# Designing a minibinder for a monooxygenase from Epibacterium ulvae

The site on this antibiotic biosynthesis monooxygenase poses a problem of mixed chemistry. Largely nonpolar helical surface lies beside an arginine and a strand bearing glutamates, so a binder has to cover greasy side chains without depriving the neighbouring polar groups of partners.

Target sequence: MTSAPDIRIFLTGYIDIPETLYATVMAALPTHVALTRAERGCLTFEVSEDNAVSGRLRVFEIFKDQTAFDAHQLRTQQSQWYQITREIPRHFQTAVGHPPETR

Starting binder, 89 residues: SESEAERRFRELEERLYEIFDAEDREALERFLEKVREALERKRRGELTVEEVRRLFRELMRLQNKLPHPEYAEFFAEVYAFIAVLLMDK

Predicted complex (target, then binder):
């Protein structure tokens, strides 16, 4: 039996939530987290607020393959989460088989 | 008589005991006590934005540790409750 290459998609990054949107974004966050975790190909979806930068929401995501990641992106683009956060720049990086090393 | 915020908070406490295993429950009990204290501080005009942000940070950590689907609705209710504390009223 031979080992297969690791084809998981890793995403890390952050968004900086403007003060005026903070309450609205935080109220929408748990639904986005729950729906993402319910996706068949989602292996990990974690969010945290940066200890050093106020308003910075960090994310760490793992999907089983590119197809799962693409499906997640499509669902997200059609979600209330996207509508609430569409004006907020994303500082995201992806990698295959391992977490991204830099921003 | 009981305010709407107080009623909703008691409902969260009741749901905690209905949904969570005893081991998972303890951390959330301690967290909900902090939320109760924040509600009291808001009534006195003493709650700050930074205190609410600290509550969200702790809640996010708890949610990351407790990813079970049956807990998702409870977390959504707690996030919504805390978000109201941040709004001008």
């Amino acid at each position: 039996m031979t080992s297969a290459p690791d084809i998981r998609i890793f995403l890390t990054g952050y968004i900086d939530i403007p003060e005026t949107l903070y309450a609205t974004v935080m109220a929408a966050l748990p639904t986005h987290v729950a729906l993402t975790r319910a996706e068949r190909g989602c292996l990990t979806f974690e969010v945290s607020e940066d200890n050093a930068v106020s308003g910075r929401l960090r994310v760490f995501e793992i999907f089983k393959d590119q197809t799962a990641f693409d499906a997640h992106q499509l669902r997200t683009q059609q979600s209330q989460w996207y509508q609430i956060t569409r004006e907020i720049p994303r500082h995201f990086q992806t990698a295959v088989g391992h977490p991204p090393e830099t921003r | 008589s009981e305010s709407e915020a107080e009623r909703r908070f008691r409902e969260l406490e009741e749901r905690l005991y209905e949904i969570f295993d005893a081991e998972d429950r303890e951390a959330l009990e301690r967290f909900l006590e902090k939320v109760r204290e924040a509600l009291e501080r808001k009534r006195r005009g003493e709650l700050t934005v930074e205190e609410v942000r600290r509550l969200f940070r702790e809640l996010m950590r708890l949610q990351n540790k407790l990813p079970h689907p049956e807990y998702a609705e409870f977390f959504a209710e707690v996030y919504a409750f805390i978000a109201v504390l941040l709004m001008d009223k």

The binder begins with helix 3 lying across the target's helical surface and strand, and helix 4 against the helical part. Each step makes replacements in the current lead, the best binder so far, and they are carried forward only if they improve on it. Structures and outcomes here all come from computation, not from assays.

## Step 1: R57->V/M60->P/Y79->R

Relative to the starting design, R57->V/M60->P/Y79->R makes the predicted interaction far weaker. In the starting complex, binder R57 lies against target E49, binder M60 nestles among target M26, L29, V47, S48, E49 and L57, and binder Y79 covers target M26 and P30. The variant cannot be placed reliably. Proline may distort helix 3, and arginine brings charge to a nonpolar patch, but their effects cannot be separated.

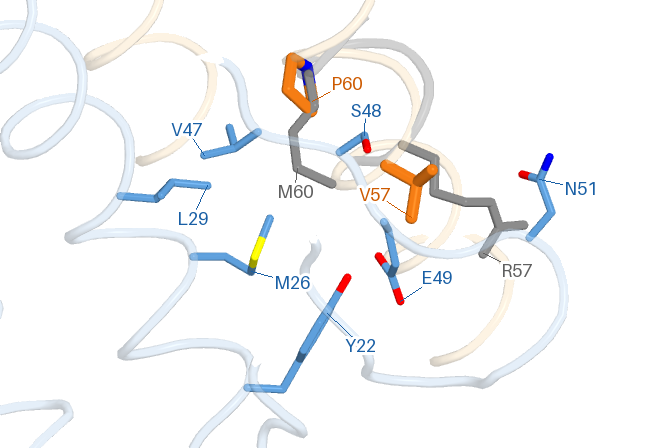
M60->P and R57->V overlaid on the earlier pose, with old side chains gray, new ones orange, and target residues including M26, L29, V47 and E49 blue. Each close-up shows one of several predicted models, with close polar atoms joined by dashes; the text follows the consensus of the predictions, so the two can differ.

## Step 2: A76->I

In this model, A76->I appears to leave the binder far better at binding the target. The alanine, on helix 4, touches target P30, while isoleucine reaches both P30 and T31. The larger branched side chain probably buries surface that a methyl group leaves exposed. This variant becomes the current lead.

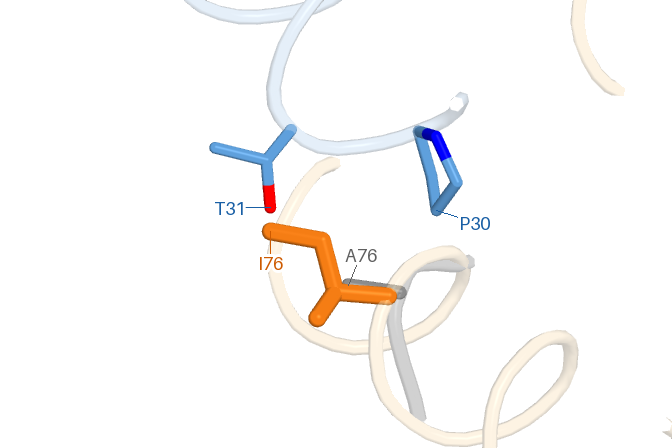
A76->I beside target P30 and T31.

## Step 3: R53->M/Y79->R

The R53->M/Y79->R form is predicted to perform far worse than the current lead. Binder R53, on helix 3, rests on target Y22, forms a salt bridge with E49 and hydrogen-bonds to S54. Methionine cannot reproduce those polar links, and arginine at binder position 79 removes the ring over target M26 and P30. Either loss could explain why no dependable complex emerges.

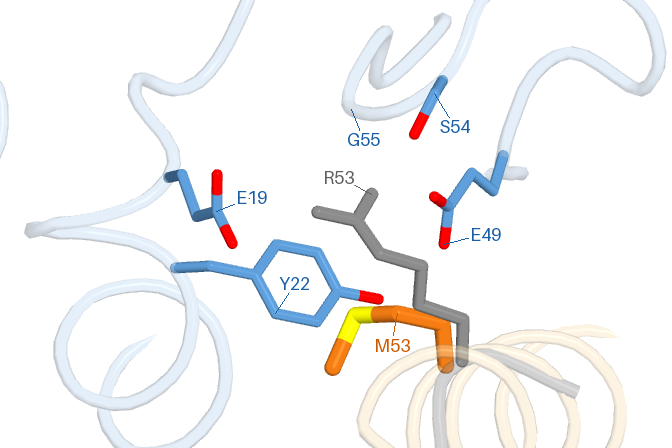
R53->M overlaid on the earlier pose, near target Y22, E49 and S54.

## Step 4: F56->L/M60->Q/A83->L

For F56->L/M60->Q/A83->L, computed affinity declines sharply, and the binder's placement becomes uncertain. In the current lead, F56 meets target Y22 and M26, M60 spans target helix and strand, and A83 sits against target A23. Losing a ring, burying a polar amide and crowding a close helix contact are all plausible costs.

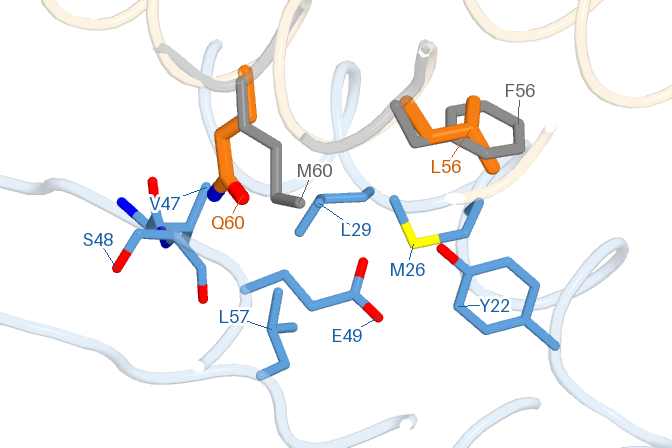
M60->Q and F56->L overlaid on the earlier pose, among target Y22, M26, L29, V47 and L57.

## Step 5: F56->Y/L86->F

The F56->Y/L86->F variant looks, in prediction, like a worse binder than the current lead. Binder Y56 still meets target Y22 and M26. On helix 4, however, F86 keeps only target A23, where leucine also reaches Y22, and binder Y79 loses target M26. The bulkier side chains may shift how this helix sits, though neither is tested alone.

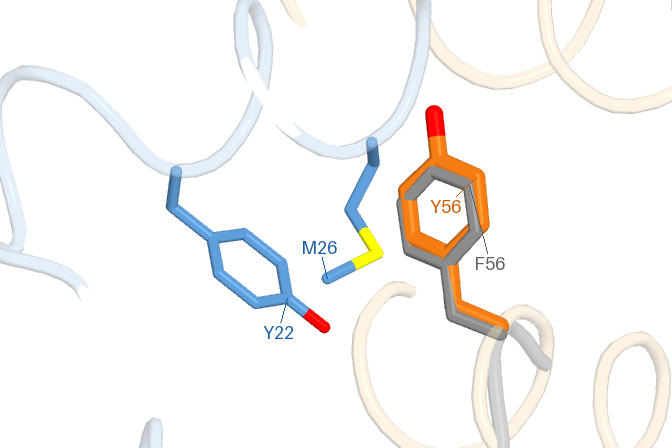
F56->Y beside target Y22 and M26.

## Step 6: R53->L/Q63->K/I76->G

For R53->L/Q63->K/I76->G, the computed call is far worse, with no trustworthy binding geometry. The replacements remove binder R53's polar group and the I76 side chain that covers target P30 and T31; glycine may also loosen helix 4. Binder Q63 touches target V33 and hydrogen-bonds through its backbone to target R37, whose charge could repel an incoming lysine.

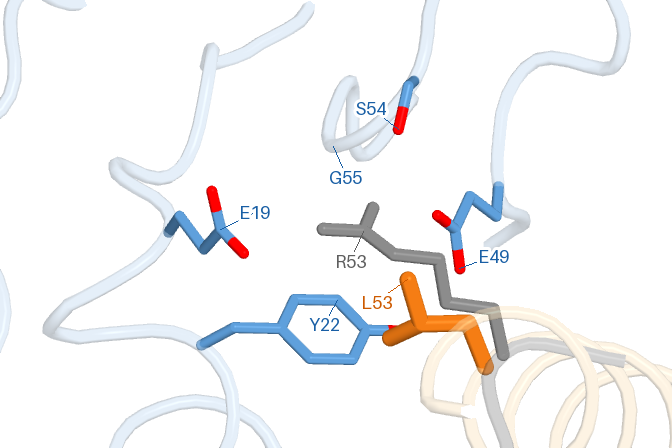
R53->L overlaid on the earlier pose, near target Y22, E49 and S54.

## Step 7: M87->R

Relative to the current lead, M87->R makes the modelled interaction neither stronger nor weaker. Both side chains, near the end of helix 4, lie against target A23. Arginine's aliphatic stem probably stands in for methionine while its charge stays in solvent. The current lead keeps M87.

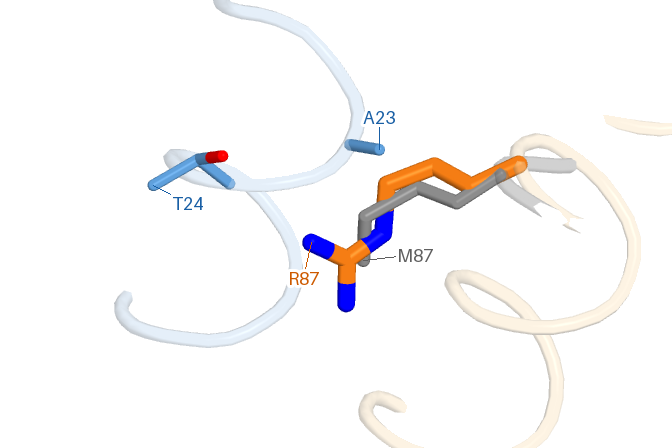
M87->R beside target A23 and T24.

## Step 8: Y79->L

In this model, Y79->L leaves the binder much worse at binding the target. The tyrosine covers target M26 and P30, whereas the leucine variant finds no convincing position. Since leucine is also hydrophobic, this single replacement suggests that the patch needs the reach and flat face of an aromatic ring, a common partner for methionine and proline.

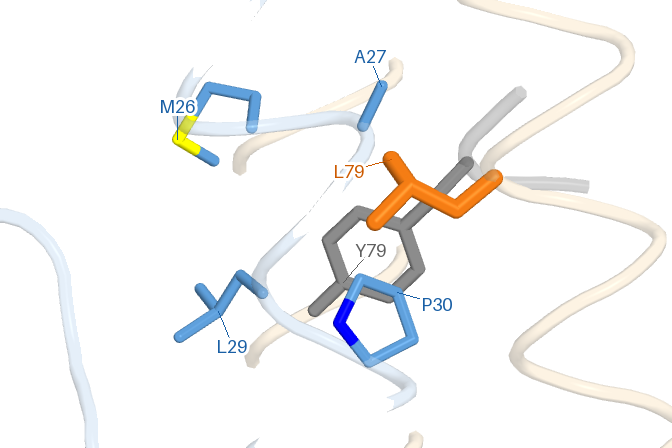
Y79->L with target M26, A27, L29 and P30.

## Step 9: N64->I

The N64->I form is expected to perform far worse against the target than the current lead. Binder N64, on helix 3, touches target E46 and hydrogen-bonds to target R37 and the backbone of V47. Isoleucine's side chain can neither donate nor accept a hydrogen bond. Leaving those partners unsatisfied probably explains why the complex is no longer reliably modelled.

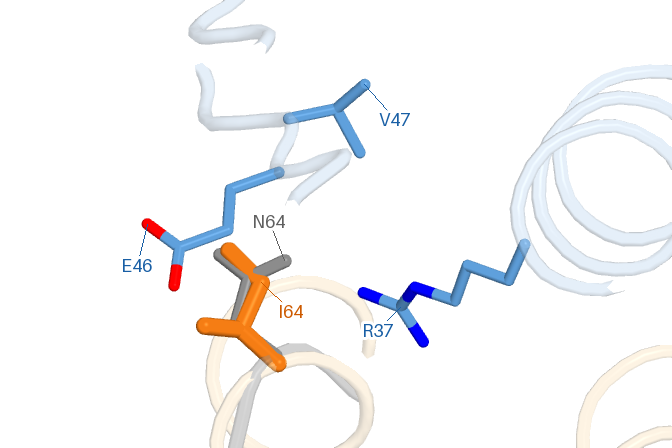
N64->I overlaid on the earlier pose, near target R37, E46 and V47.

## Step 10: F56->R/N64->W

For F56->R/N64->W, predicted affinity falls steeply, and no clear pose remains. Arginine puts charge where binder F56 meets target Y22 and M26. Tryptophan puts a large ring where binder N64's compact amide links target R37 and V47. Either mismatch might be enough.

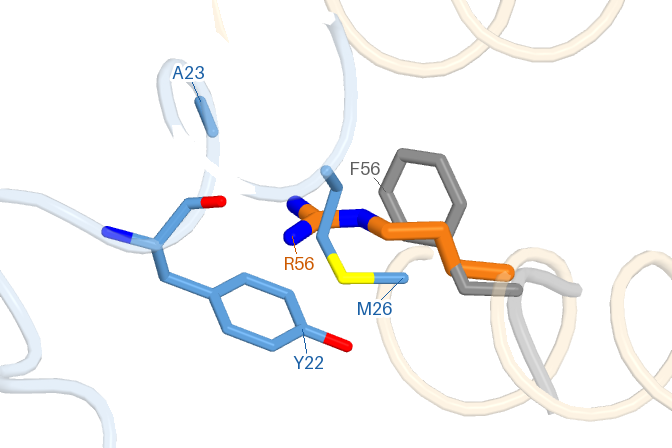
F56->R overlaid on the earlier pose, near target Y22, A23 and M26.

## Step 11: F56->Y/P67->F/Y79->N

As modelled, F56->Y/P67->F/Y79->N looks like a far worse binder than the current lead, and its contacts cannot be assigned. Binder P67, in a loop, only grazes target R37, while F56 and Y79 both lean on target M26. Because Y56 keeps its contacts in step 5, suspicion falls on the lost ring at position 79, although the bulky loop replacement may contribute.

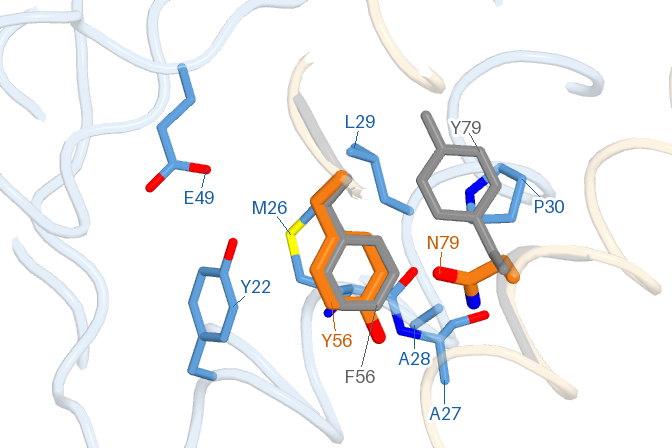
Y79->N and F56->Y overlaid on the earlier pose, near target Y22, M26, L29 and P30.

## Step 12: N64->E/I76->A/M87->F

The predicted call on N64->E/I76->A/M87->F is far worse, without a credible pose. Glutamate might pair with target R37, but it cannot donate asparagine's hydrogen bond to the target V47 backbone, and it approaches the like charge of target E46. Alanine also gives up isoleucine's reach to target T31. The effect of phenylalanine near target A23 is unresolved.

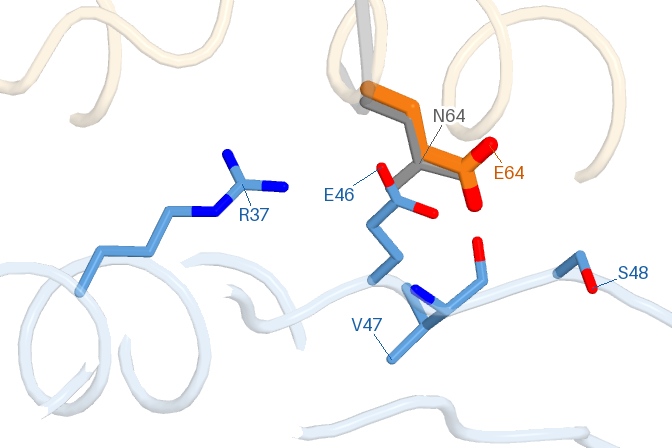
N64->E overlaid on the earlier pose, near target R37, E46, V47 and S48.

## Step 13: P67->K/F75->Y

Relative to the current lead, P67->K/F75->Y makes the predicted interaction far stronger. Where proline only brushes target R37, binder K67 lies along R37 and E46 and forms a salt bridge with the glutamate, despite the arginine's nearby positive charge. Binder position 75 skims target P30 with either ring.

Elsewhere, binder A83 gains target A27 and binder M87 gains target Y22, while binder Q63 loses target V33 and binder L86 loses target Y22 and A23. The salt bridge is an appealing explanation, but neither replacement is isolated. Both enter the current lead.

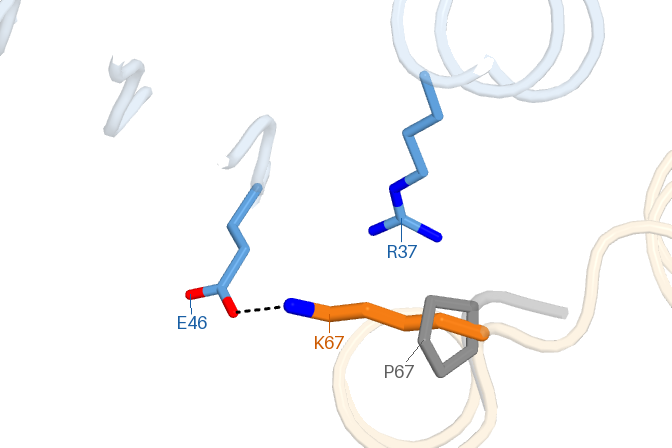
P67->K beside target R37 and E46.

## Step 14: F56->L/Y79->K

In this model, F56->L/Y79->K appears to leave the binder far worse at binding, with no well-defined placement. The current lead's Y79 now covers target M26, L29 and P30, and its F56 meets target Y22 and M26. Removing both rings and offering a charge to this nonpolar surface probably undoes the packing.

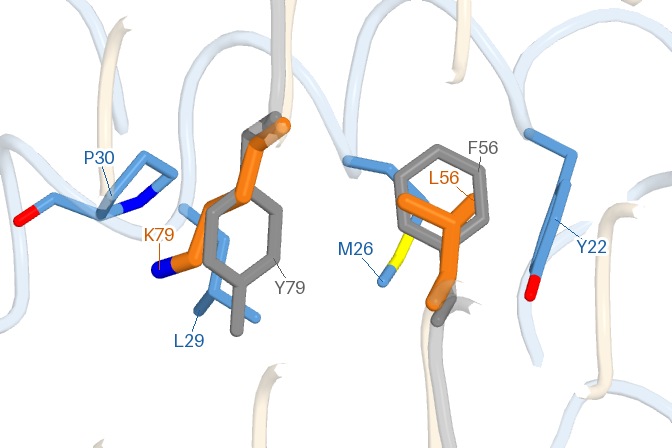
Y79->K and F56->L overlaid on the earlier pose, near target Y22, M26, L29 and P30.

## Step 15: I76->A

The I76->A form is computed to perform worse than the current lead. Isoleucine sits firmly against target P30 and T31, which alanine hardly reaches. Binder L86 regains target Y22 and A23, but binder A83 and M87 lose target A27 and Y22, respectively. This reversal supports the reading of step 2 that nonpolar bulk helps here, and I76 stays.

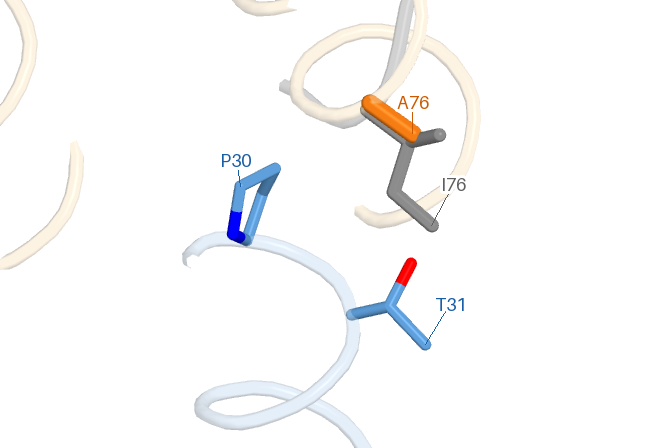
I76->A beside target P30 and T31.

## Step 16: R53->L

For R53->L, predicted affinity drops greatly, and the binder has no assured position on the target. Leucine could in principle still touch target Y22, but it cannot supply arginine's salt bridge to target E49 or hydrogen bond to S54. With nothing else changed, those polar links are the likely cause.

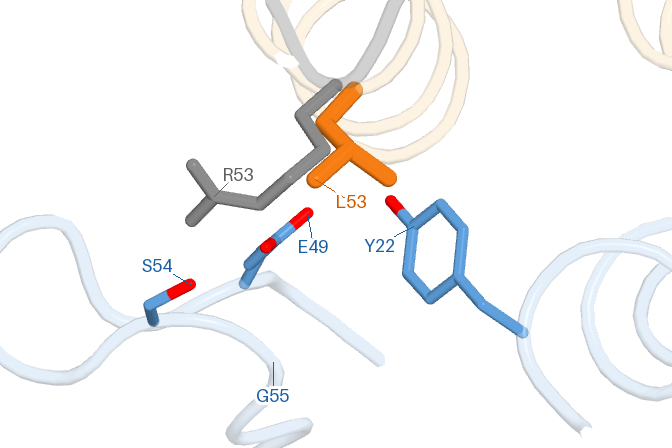
R53->L overlaid on the earlier pose, near target Y22, E49, S54 and G55.

## Step 17: K42->F/Y79->F/M87->R

The K42->F/Y79->F/M87->R variant looks, by prediction, like a better binder than the current lead. Binder F79 retains target M26, L29 and P30, suggesting that the hydroxyl is dispensable. Binder R87 keeps target A23 and exchanges methionine's contact with Y22 for a hydrogen bond to T24. Position 42, on binder helix 2, has no consistent target contact before or after, so contacts cannot explain any part it plays.

Binder Q63 recovers target V33 and binder L86 recovers target Y22 and A23, while binder R57 loses a hydrogen bond to target N51. M87->R alone is neutral in step 7, on an earlier lead, so the credit belongs to the set. All three replacements are carried forward.

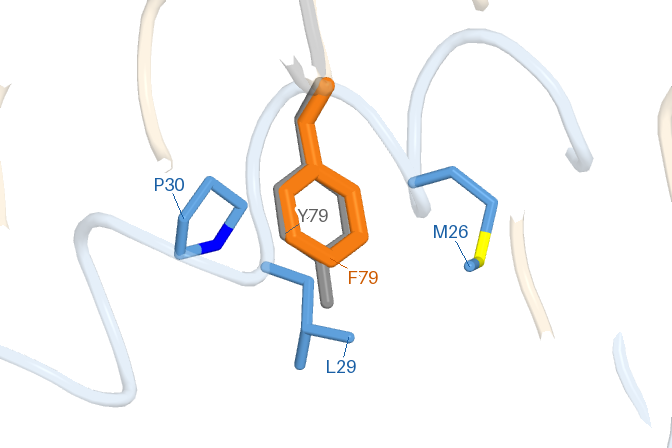
Y79->F with target M26, L29 and P30.

## Step 18: F56->V/Y75->L

For F56->V/Y75->L, the modelled call is worse. Binder V56 still meets target Y22 and M26, and L75, like the tyrosine, only skims target P30. Farther away, binder N64 loses its hydrogen bond to target R37, binder K67's charge is no longer close to that arginine, and binder A83 loses target A23. The smaller side chains may let the binder settle differently.

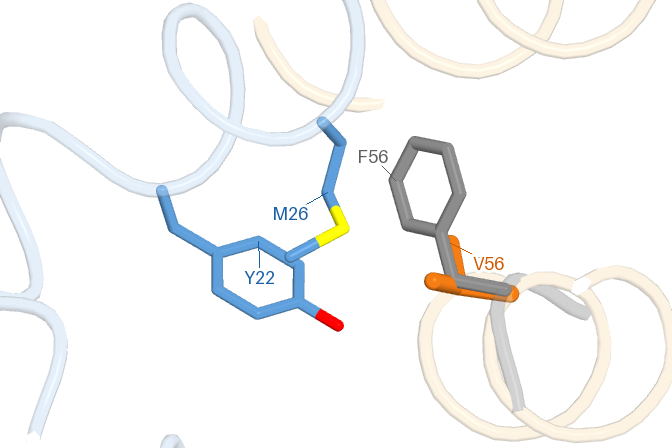
F56->V beside target Y22 and M26.

## Step 19: R53->F

Relative to the current lead, R53->F makes the computed interaction far weaker and leaves the pose uncertain. A ring might suit target Y22, but it offers no polar partner to target E49 or S54. As with leucine, hydrophobic contact seems unable to replace arginine's charged tip, and R53 stays.

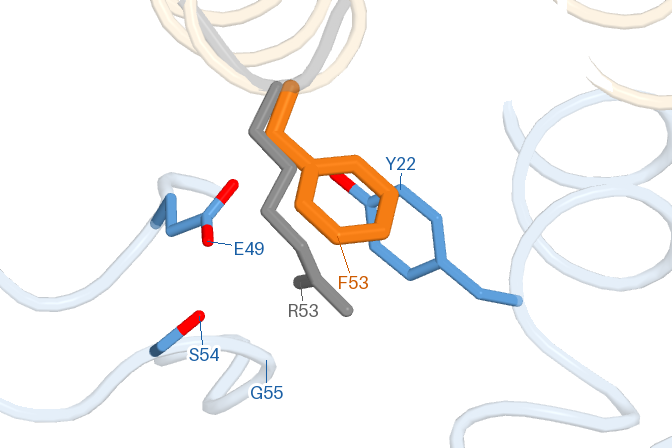
R53->F overlaid on the earlier pose, near target Y22, E49, S54 and G55.

## The design with K42->F/P67->K/F75->Y/A76->I/Y79->F/M87->R

The best design overall is the one from step 17. It is predicted to bind far better than the starting design, and its interface is modelled with confidence.

Final sequence: SESEAERRFRELEERLYEIFDAEDREALERFLEKVREALERFRRGELTVEEVRRLFRELMRLQNKLKHPEYAEFYIEVFAFIAVLLRDK

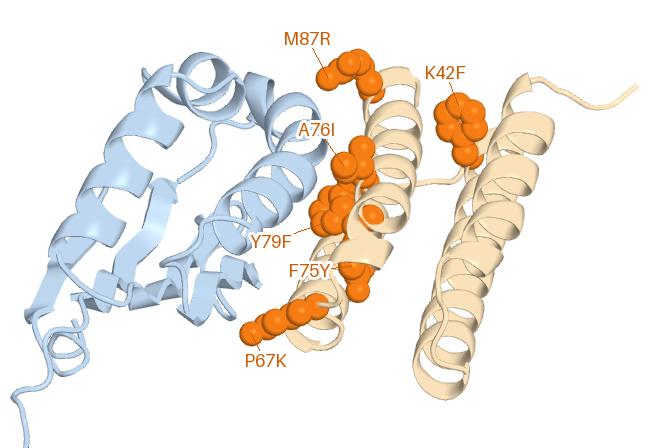
The whole final complex, with the target pale blue, the binder pale orange and side chains that differ from the start as orange spheres.

## What this target wants from a binder

The predictions favor a nonpolar centre flanked by specific polar contacts. On helix 4, binder position 79 calls for an aromatic ring, phenylalanine or tyrosine, over target M26, L29 and P30, and position 76 does better with isoleucine than alanine against target P30 and T31. Binder F56 and M60 complete the centre from helix 3. Every variant altering them fares worse, though always alongside other replacements.

At the flanks, the predictions favor binder R53 for target E49 and S54, and binder N64 for target R37 and the V47 backbone. Binder K67, facing target E46, is favored together with Y75. Binder position 87 is more permissive, accepting methionine or arginine.

The clearest things to avoid are hydrophobic replacements at binder positions 53 and 64, loss of the ring at 79, and shrinking position 76. Combined replacements also argue, less directly, against charged or polar groups in the nonpolar centre and against proline or glycine within the contacting helices.